Researcher: The target is the bacterial UPF0102 protein JGU72_01285: MGNKLALGAYGEGLAAEFLTAAGMTITHRNWRCRYGELDIVGQIGDEIVFVEVKTRTGRGFGIPAEAVTLDKQGRIRRLALLWLAERAGTYAPIRFDVVSVLIEFGREPVIEHLPGVF

The starting design is a 68-residue minibinder: QKFSKKERVKRKLEGILENFDSGDDIEILLKIFEKRGGAFLFNILRQLGISPKQAEAVIEVLKELKEQ

Where do they meet?

Modeller: The binder's second and third helices lie against a target helix bearing Arg77, Arg78, Leu81 and Leu82. Flanking it are the target's Arg34 and Tyr35 on one side, and Tyr91, Pro93, Ile94 and Phe96 on the other. All structures and outcomes here are computed, not measured. Each variant is compared with the incumbent, the best design so far.

Researcher: What about R36A+Q47K? Binder Arg36 hydrogen-bonds to the backbone of target Gly89, while binder Gln47 bonds to target Tyr91 and touches Pro93 and Ile94.

Modeller: The pair is expected to hurt, and no reliable pose emerges. Lost hydrogen bonds could be responsible, but neither mutation can be singled out.

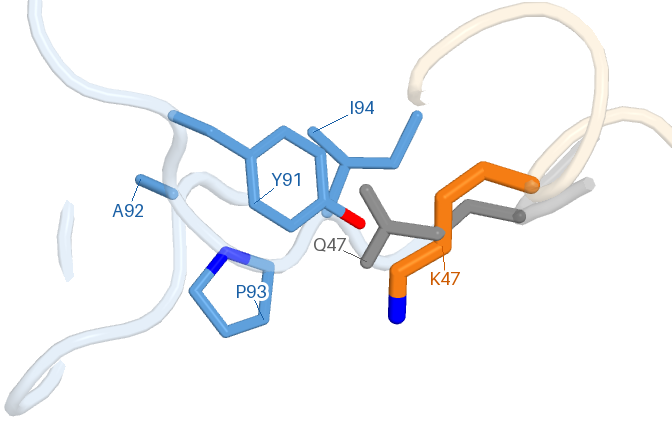
Q47K near target Tyr91, Pro93 and Ile94, with the old side chain gray, the new one orange and target residues blue. Dashes in these pictures mark polar contacts in a single prediction; the discussion ignores those that don't recur across predictions.

Researcher: And I28V? Binder Ile28 rests against target Tyr35 and Leu82.

Modeller: Little change is expected, so the incumbent stays. Valine is one carbon smaller, but its placement is too uncertain to interpret.

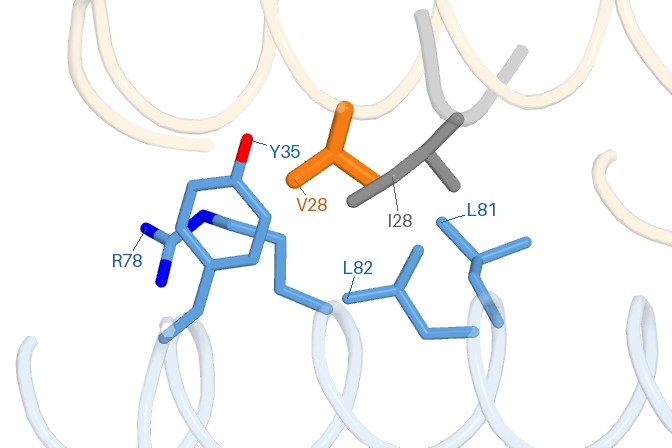
I28V near target Tyr35, Arg78, Leu81 and Leu82.

Researcher: What if Q47A removes the binder amide that bonds to target Tyr91?

Modeller: That is expected to make no real difference. The pose is uncertain, though the glutamine seems dispensable in this design.

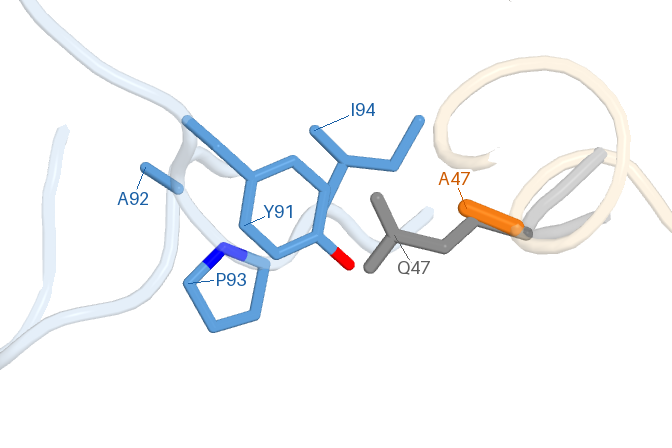
Q47A, overlaid on the earlier pose, near target Tyr91, Pro93 and Ile94.

Researcher: D24E lengthens binder Asp24, which touches target Tyr35. What then?

Modeller: It is expected neither to help nor to hurt. The charge is preserved, but the new contacts cannot be read with confidence.

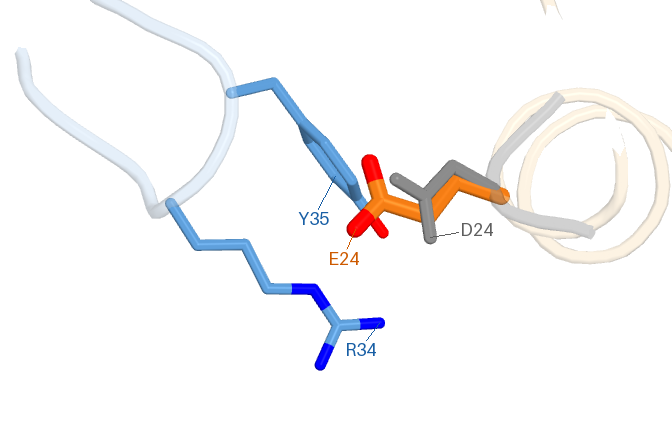
D24E, overlaid on the earlier pose, near target Arg34 and Tyr35.

Researcher: How about N43Y+L48F? Binder Asn43 grazes target Tyr91, and binder Leu48 sits among target Arg77, Leu81, Ile94 and Phe96.

Modeller: This is expected to help and becomes the incumbent. The tyrosine lies against target Tyr91 and hydrogen-bonds to its backbone, while the phenylalanine keeps the leucine's neighbours. Binder Gln47 loses its packing on Tyr91 but gains a bond to the target's Ile94 backbone. The rings probably cover this hydrophobic surface more fully, though their contributions cannot be separated.

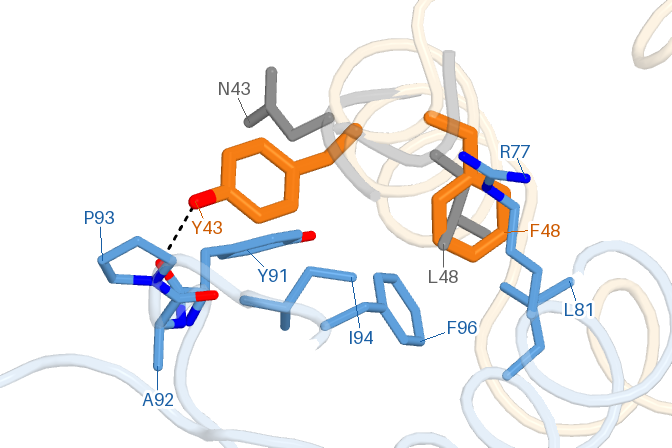
N43Y+L48F near target Arg77, Leu81, Tyr91, Ile94 and Phe96.

Researcher: E18G+F20R changes a binder loop. Glu18 has no lasting contact, and Phe20 only brushes target Arg78.

Modeller: Expect this to help; both mutations carry forward. The glycine skims target Asp71 and Gly74, and the arginine hardly meets Arg78. Nearby, binder Ile16 gains a backbone hydrogen bond to target Arg77 and binder Leu17 settles against it, although some second-helix contacts disappear. Glycine's flexibility may let the loop sit closer, but either mutation could be responsible.

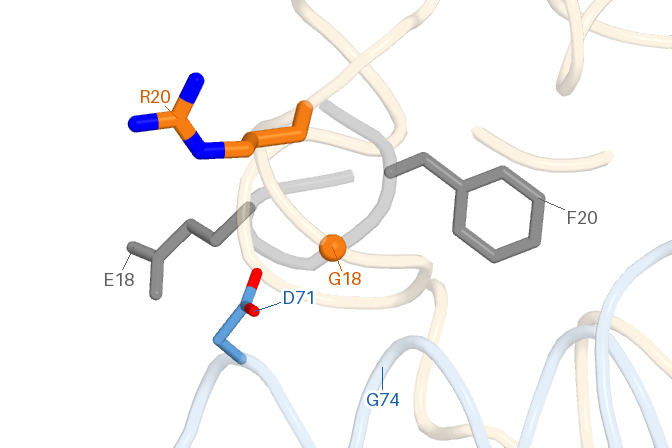
E18G+F20R near target Asp71 and Gly74, with the old binder overlaid on the new pose.

Researcher: What of I28A? Binder Ile28 now touches target Tyr35, Arg78 and Leu82.

Modeller: Alanine is expected to help, giving a new incumbent. It nestles against target Leu81 and Leu82. Binder Leu17 takes over the backbone bond to target Arg77, and binder Asn19 bonds to the target's Gly74 backbone. A very small side chain may let the helices approach more closely. Valine, neutral in the starting design, removes less bulk.

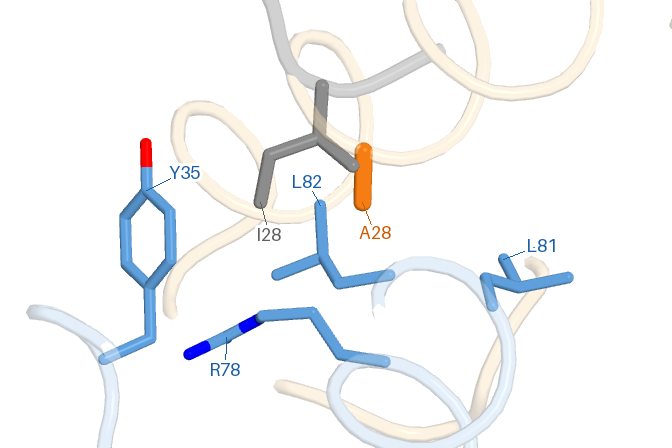
I28A near target Tyr35, Arg78, Leu81 and Leu82.

Researcher: Take D24E+F48M. Binder Asp24 now forms a salt bridge with target Arg78, and binder Phe48 contacts target Arg77, Leu81, Ile94 and Phe96.

Modeller: Together they are expected to hurt. Glutamate keeps the bridge, but methionine misses target Phe96, and binder Leu17 loses its hold on target Arg77, Arg78 and Leu81. The missing ring is a plausible cause, though D24E was neutral only in an earlier design.

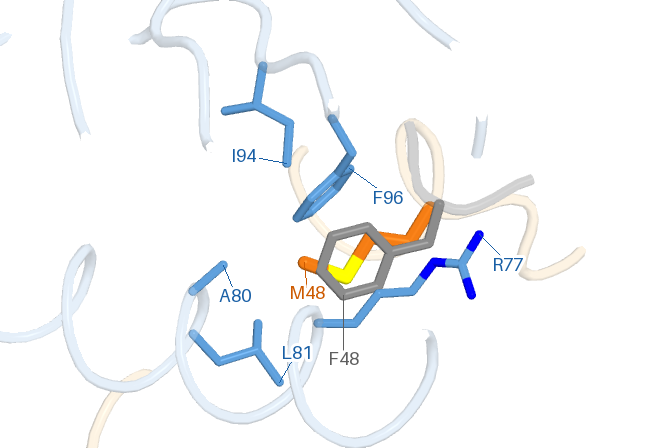
F48M near target Arg77, Leu81, Ile94 and Phe96.

Researcher: And L29M+A39D? Binder Leu29 leans on target Leu81, while binder Ala39 scarcely reaches target Tyr91.

Modeller: They are expected to hurt badly. Methionine only grazes Leu81, aspartate stays marginal, and binder Leu17 again loses its contacts. Looser packing or the added charge could be the cause.

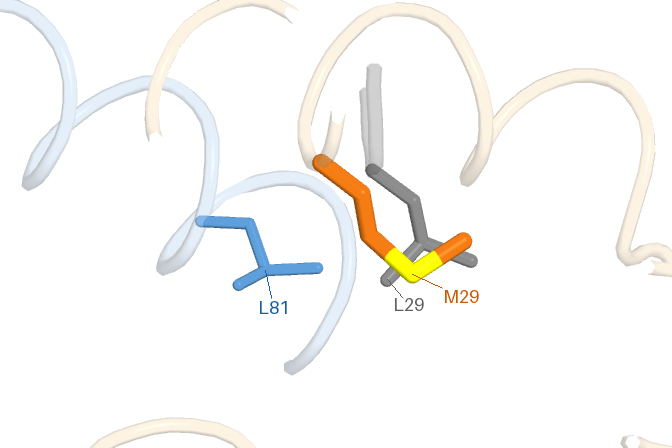
L29M beside target Leu81.

Researcher: What does Q47E do? Binder Gln47 now hydrogen-bonds to the backbone of target Ala92 and Ile94.

Modeller: It is expected to hurt severely, leaving no dependable pose. Glutamate has a similar shape but cannot donate hydrogen bonds. Since alanine was tolerated earlier, a charge pressed against the backbone may matter more than the lost bonds, or the position may have gained importance.

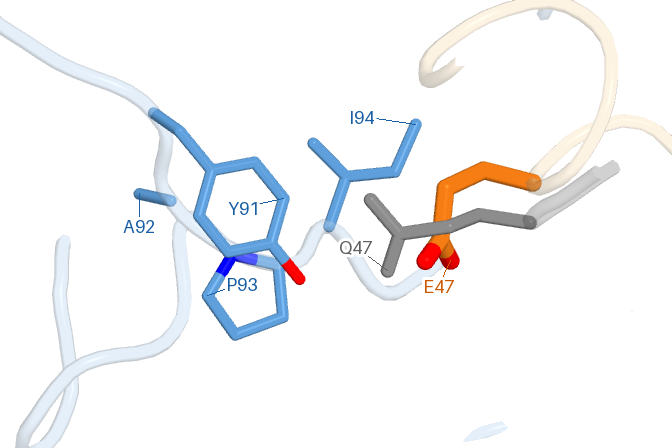
Q47E near target Tyr91, Ala92, Pro93 and Ile94.

Researcher: And L29M alone, replacing the binder leucine against target Leu81?

Modeller: This is expected to hurt greatly, so the damage does not require A39D. The Leu81 contact fades, and binder Leu17 lets go. Branched leucine probably supports this packing better than flexible methionine.

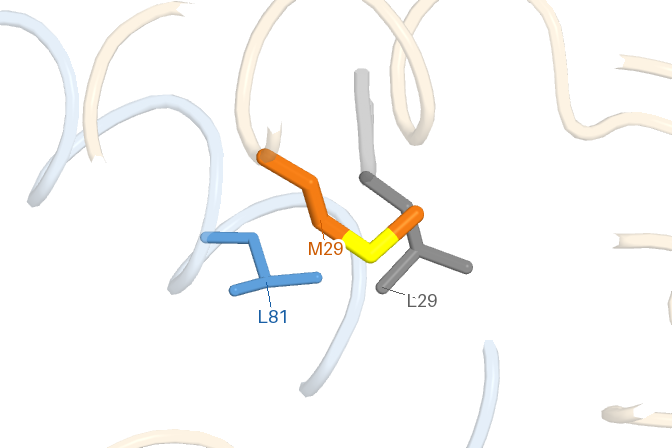
L29M next to target Leu81.

Researcher: Consider K2R+Q47E. Binder Lys2 makes no regular contact, and binder Gln47 bonds to the target backbone.

Modeller: The pair is expected to hurt heavily, with no trustworthy pose. Q47E does that alone, so K2R offers no apparent rescue.

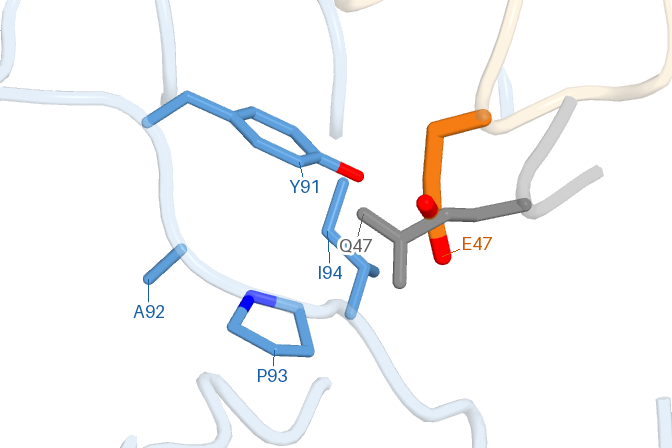
Q47E beside target Tyr91, Ala92, Pro93 and Ile94.

Researcher: What about D24N+K35F? Binder Asp24 pairs with target Arg78, and binder Lys35 touches target Ala85.

Modeller: Expect it to hurt a great deal. The pose is unresolved. Neutral asparagine cannot form the salt bridge, but the bulky phenylalanine could also be at fault.

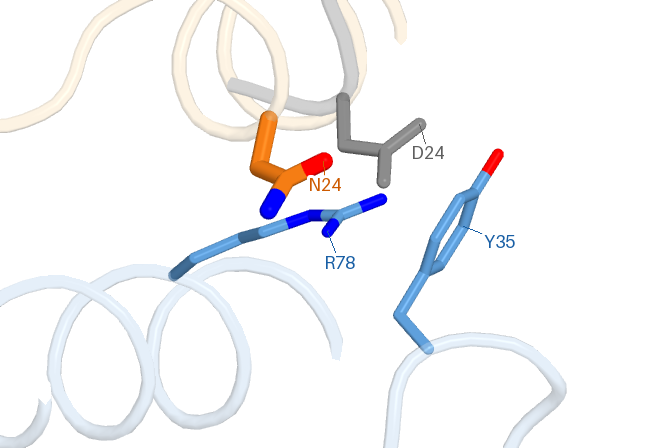
D24N near target Tyr35 and Arg78.

Researcher: And F3E? Binder Phe3 has no consistent target contact.

Modeller: That is expected to hurt. Glutamate makes none either, yet binder Leu17 loses its contacts. Nothing local explains this, which also cautions against reading too much into Leu17 in other variants.

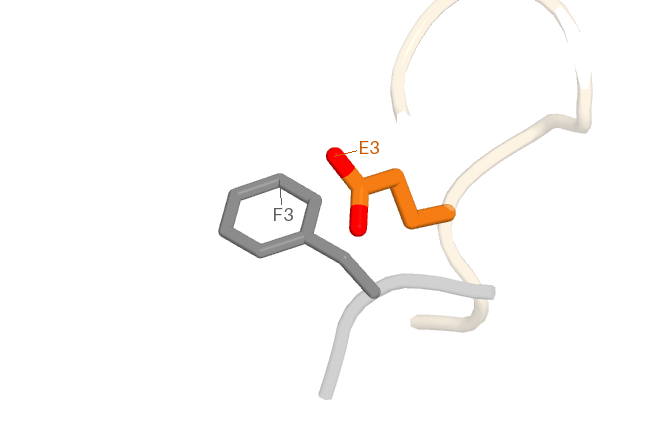
F3E, with the old binder overlaid on the new pose and no target residue close enough to draw.

Researcher: How does R20M+D24Q fare? Binder Arg20 now brushes target Asp71, and binder Asp24 meets target Tyr35 and Arg78.

Modeller: It is expected to hurt sharply, and the binder cannot be placed reliably. Both variants that neutralize position 24 suffer, suggesting the acid matters, but each carries a second mutation.

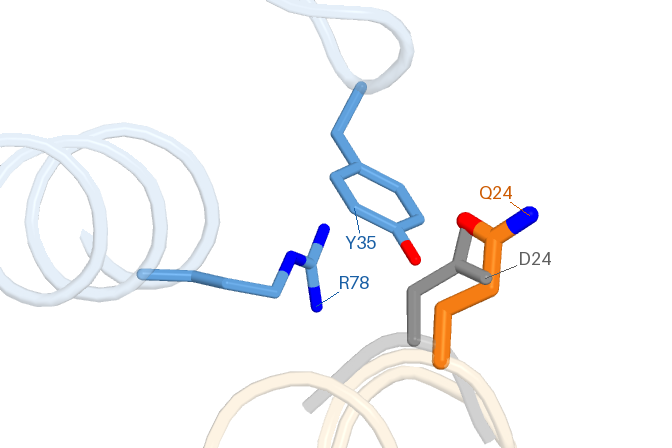
D24Q near target Tyr35 and Arg78.

Researcher: And N19Q+Q47Y? Binder Asn19 bonds to the backbone of target Gly74 and Arg75, as binder Gln47 does at target Ala92 and Ile94.

Modeller: These are expected to hurt considerably, without a credible pose. Backbone hydrogen bonds need precise reach, which either larger side chain might upset.

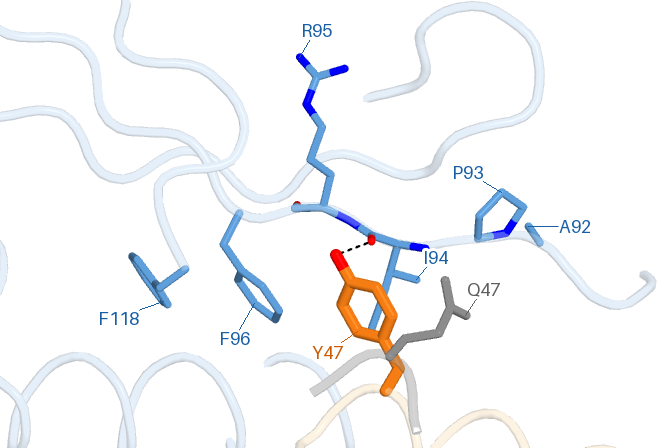
Q47Y near target Ala92, Pro93, Ile94 and Phe96.

Researcher: What happens with D25F+I32V? Binder Asp25 forms a salt bridge with target Arg78, and binder Ile32 covers target Leu81 and Ala85.

Modeller: The variant is expected to hurt badly. Phenylalanine touches Arg78 without pairing with its charge, while valine keeps both neighbours. Binder Lys31 comes near target Arg34, a like charge, and binder Leu17 detaches. A new salt bridge from binder Lys35 to target Glu86 does not compensate. The lost acid is the likelier cause, but it is not isolated.

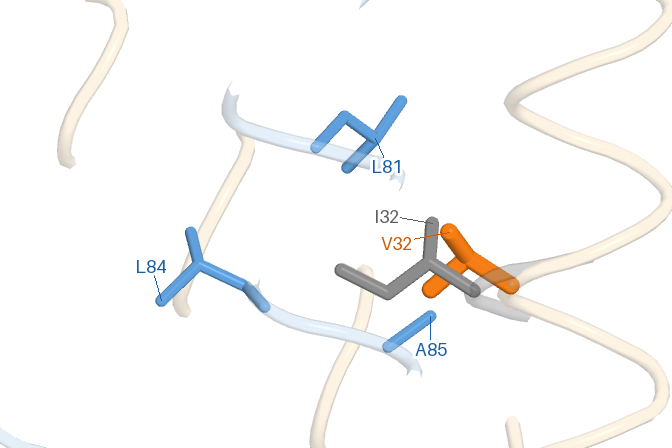
I32V near target Leu81, Leu84 and Ala85.

Researcher: And R20V+A28T? Binder Arg20 skims target Asp71, while binder Ala28 sits against target Leu81 and Leu82.

Modeller: This is expected to hurt greatly, and the pose is indeterminate. Threonine may crowd the leucines with a branched, polar group, though valine could equally disturb the loop.

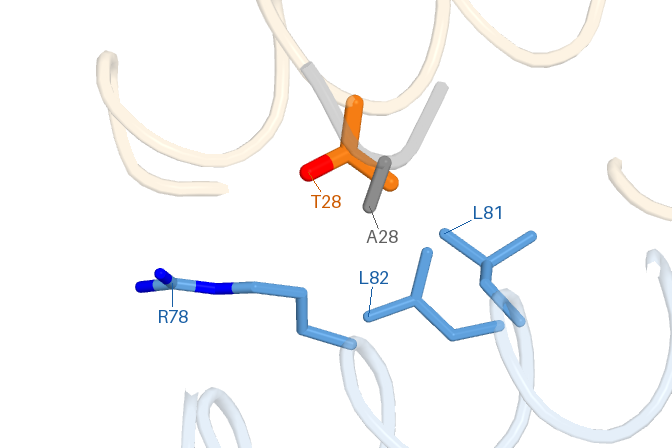
A28T near target Arg78, Leu81 and Leu82.

Researcher: Which design is best overall?

Modeller: The one carrying E18G+F20R+I28A+N43Y+L48F: QKFSKKERVKRKLEGILGNRDSGDDIEALLKIFEKRGGAFLFYILRQFGISPKQAEAVIEVLKELKEQ

It is predicted to be far better than the start, with a confidently modelled interface.

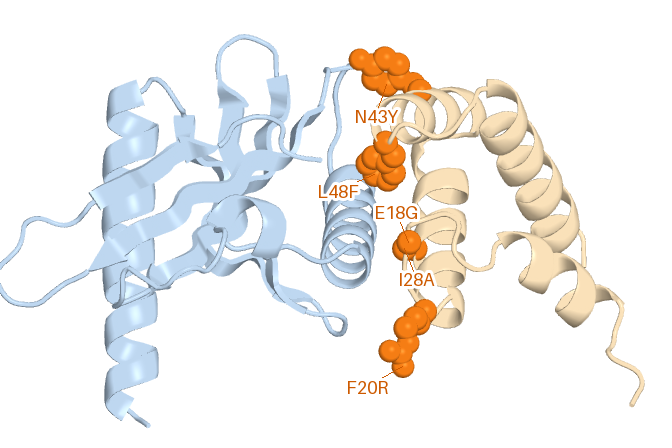
The final complex, with the target pale blue, the binder pale orange and side chains differing from the start as orange spheres.

Researcher: So what does this target want from a binder?

Modeller: The predictions favor close hydrophobic packing around target Leu81 and Leu82, using the binder's small Ala28, branched Leu29, and Ile32. They favor binder Phe48 toward target Phe96 and binder Tyr43 against target Tyr91, although those rings arrived together, as did Gly18 and Arg20 in the binder's loop.

Around that core, the preferred design has binder acids at 24 and 25 facing target Arg78, and at 27 facing target Arg34. Binder Asn19, Arg36 and Gln47 hydrogen-bond to the target backbone.

The clearest predicted mutations to avoid are glutamate at binder position 47, methionine at 29 and, less severely, glutamate at 3. Removing the acids at 24 or 25, or enlarging Ala28, also looks unfavorable, on less direct evidence.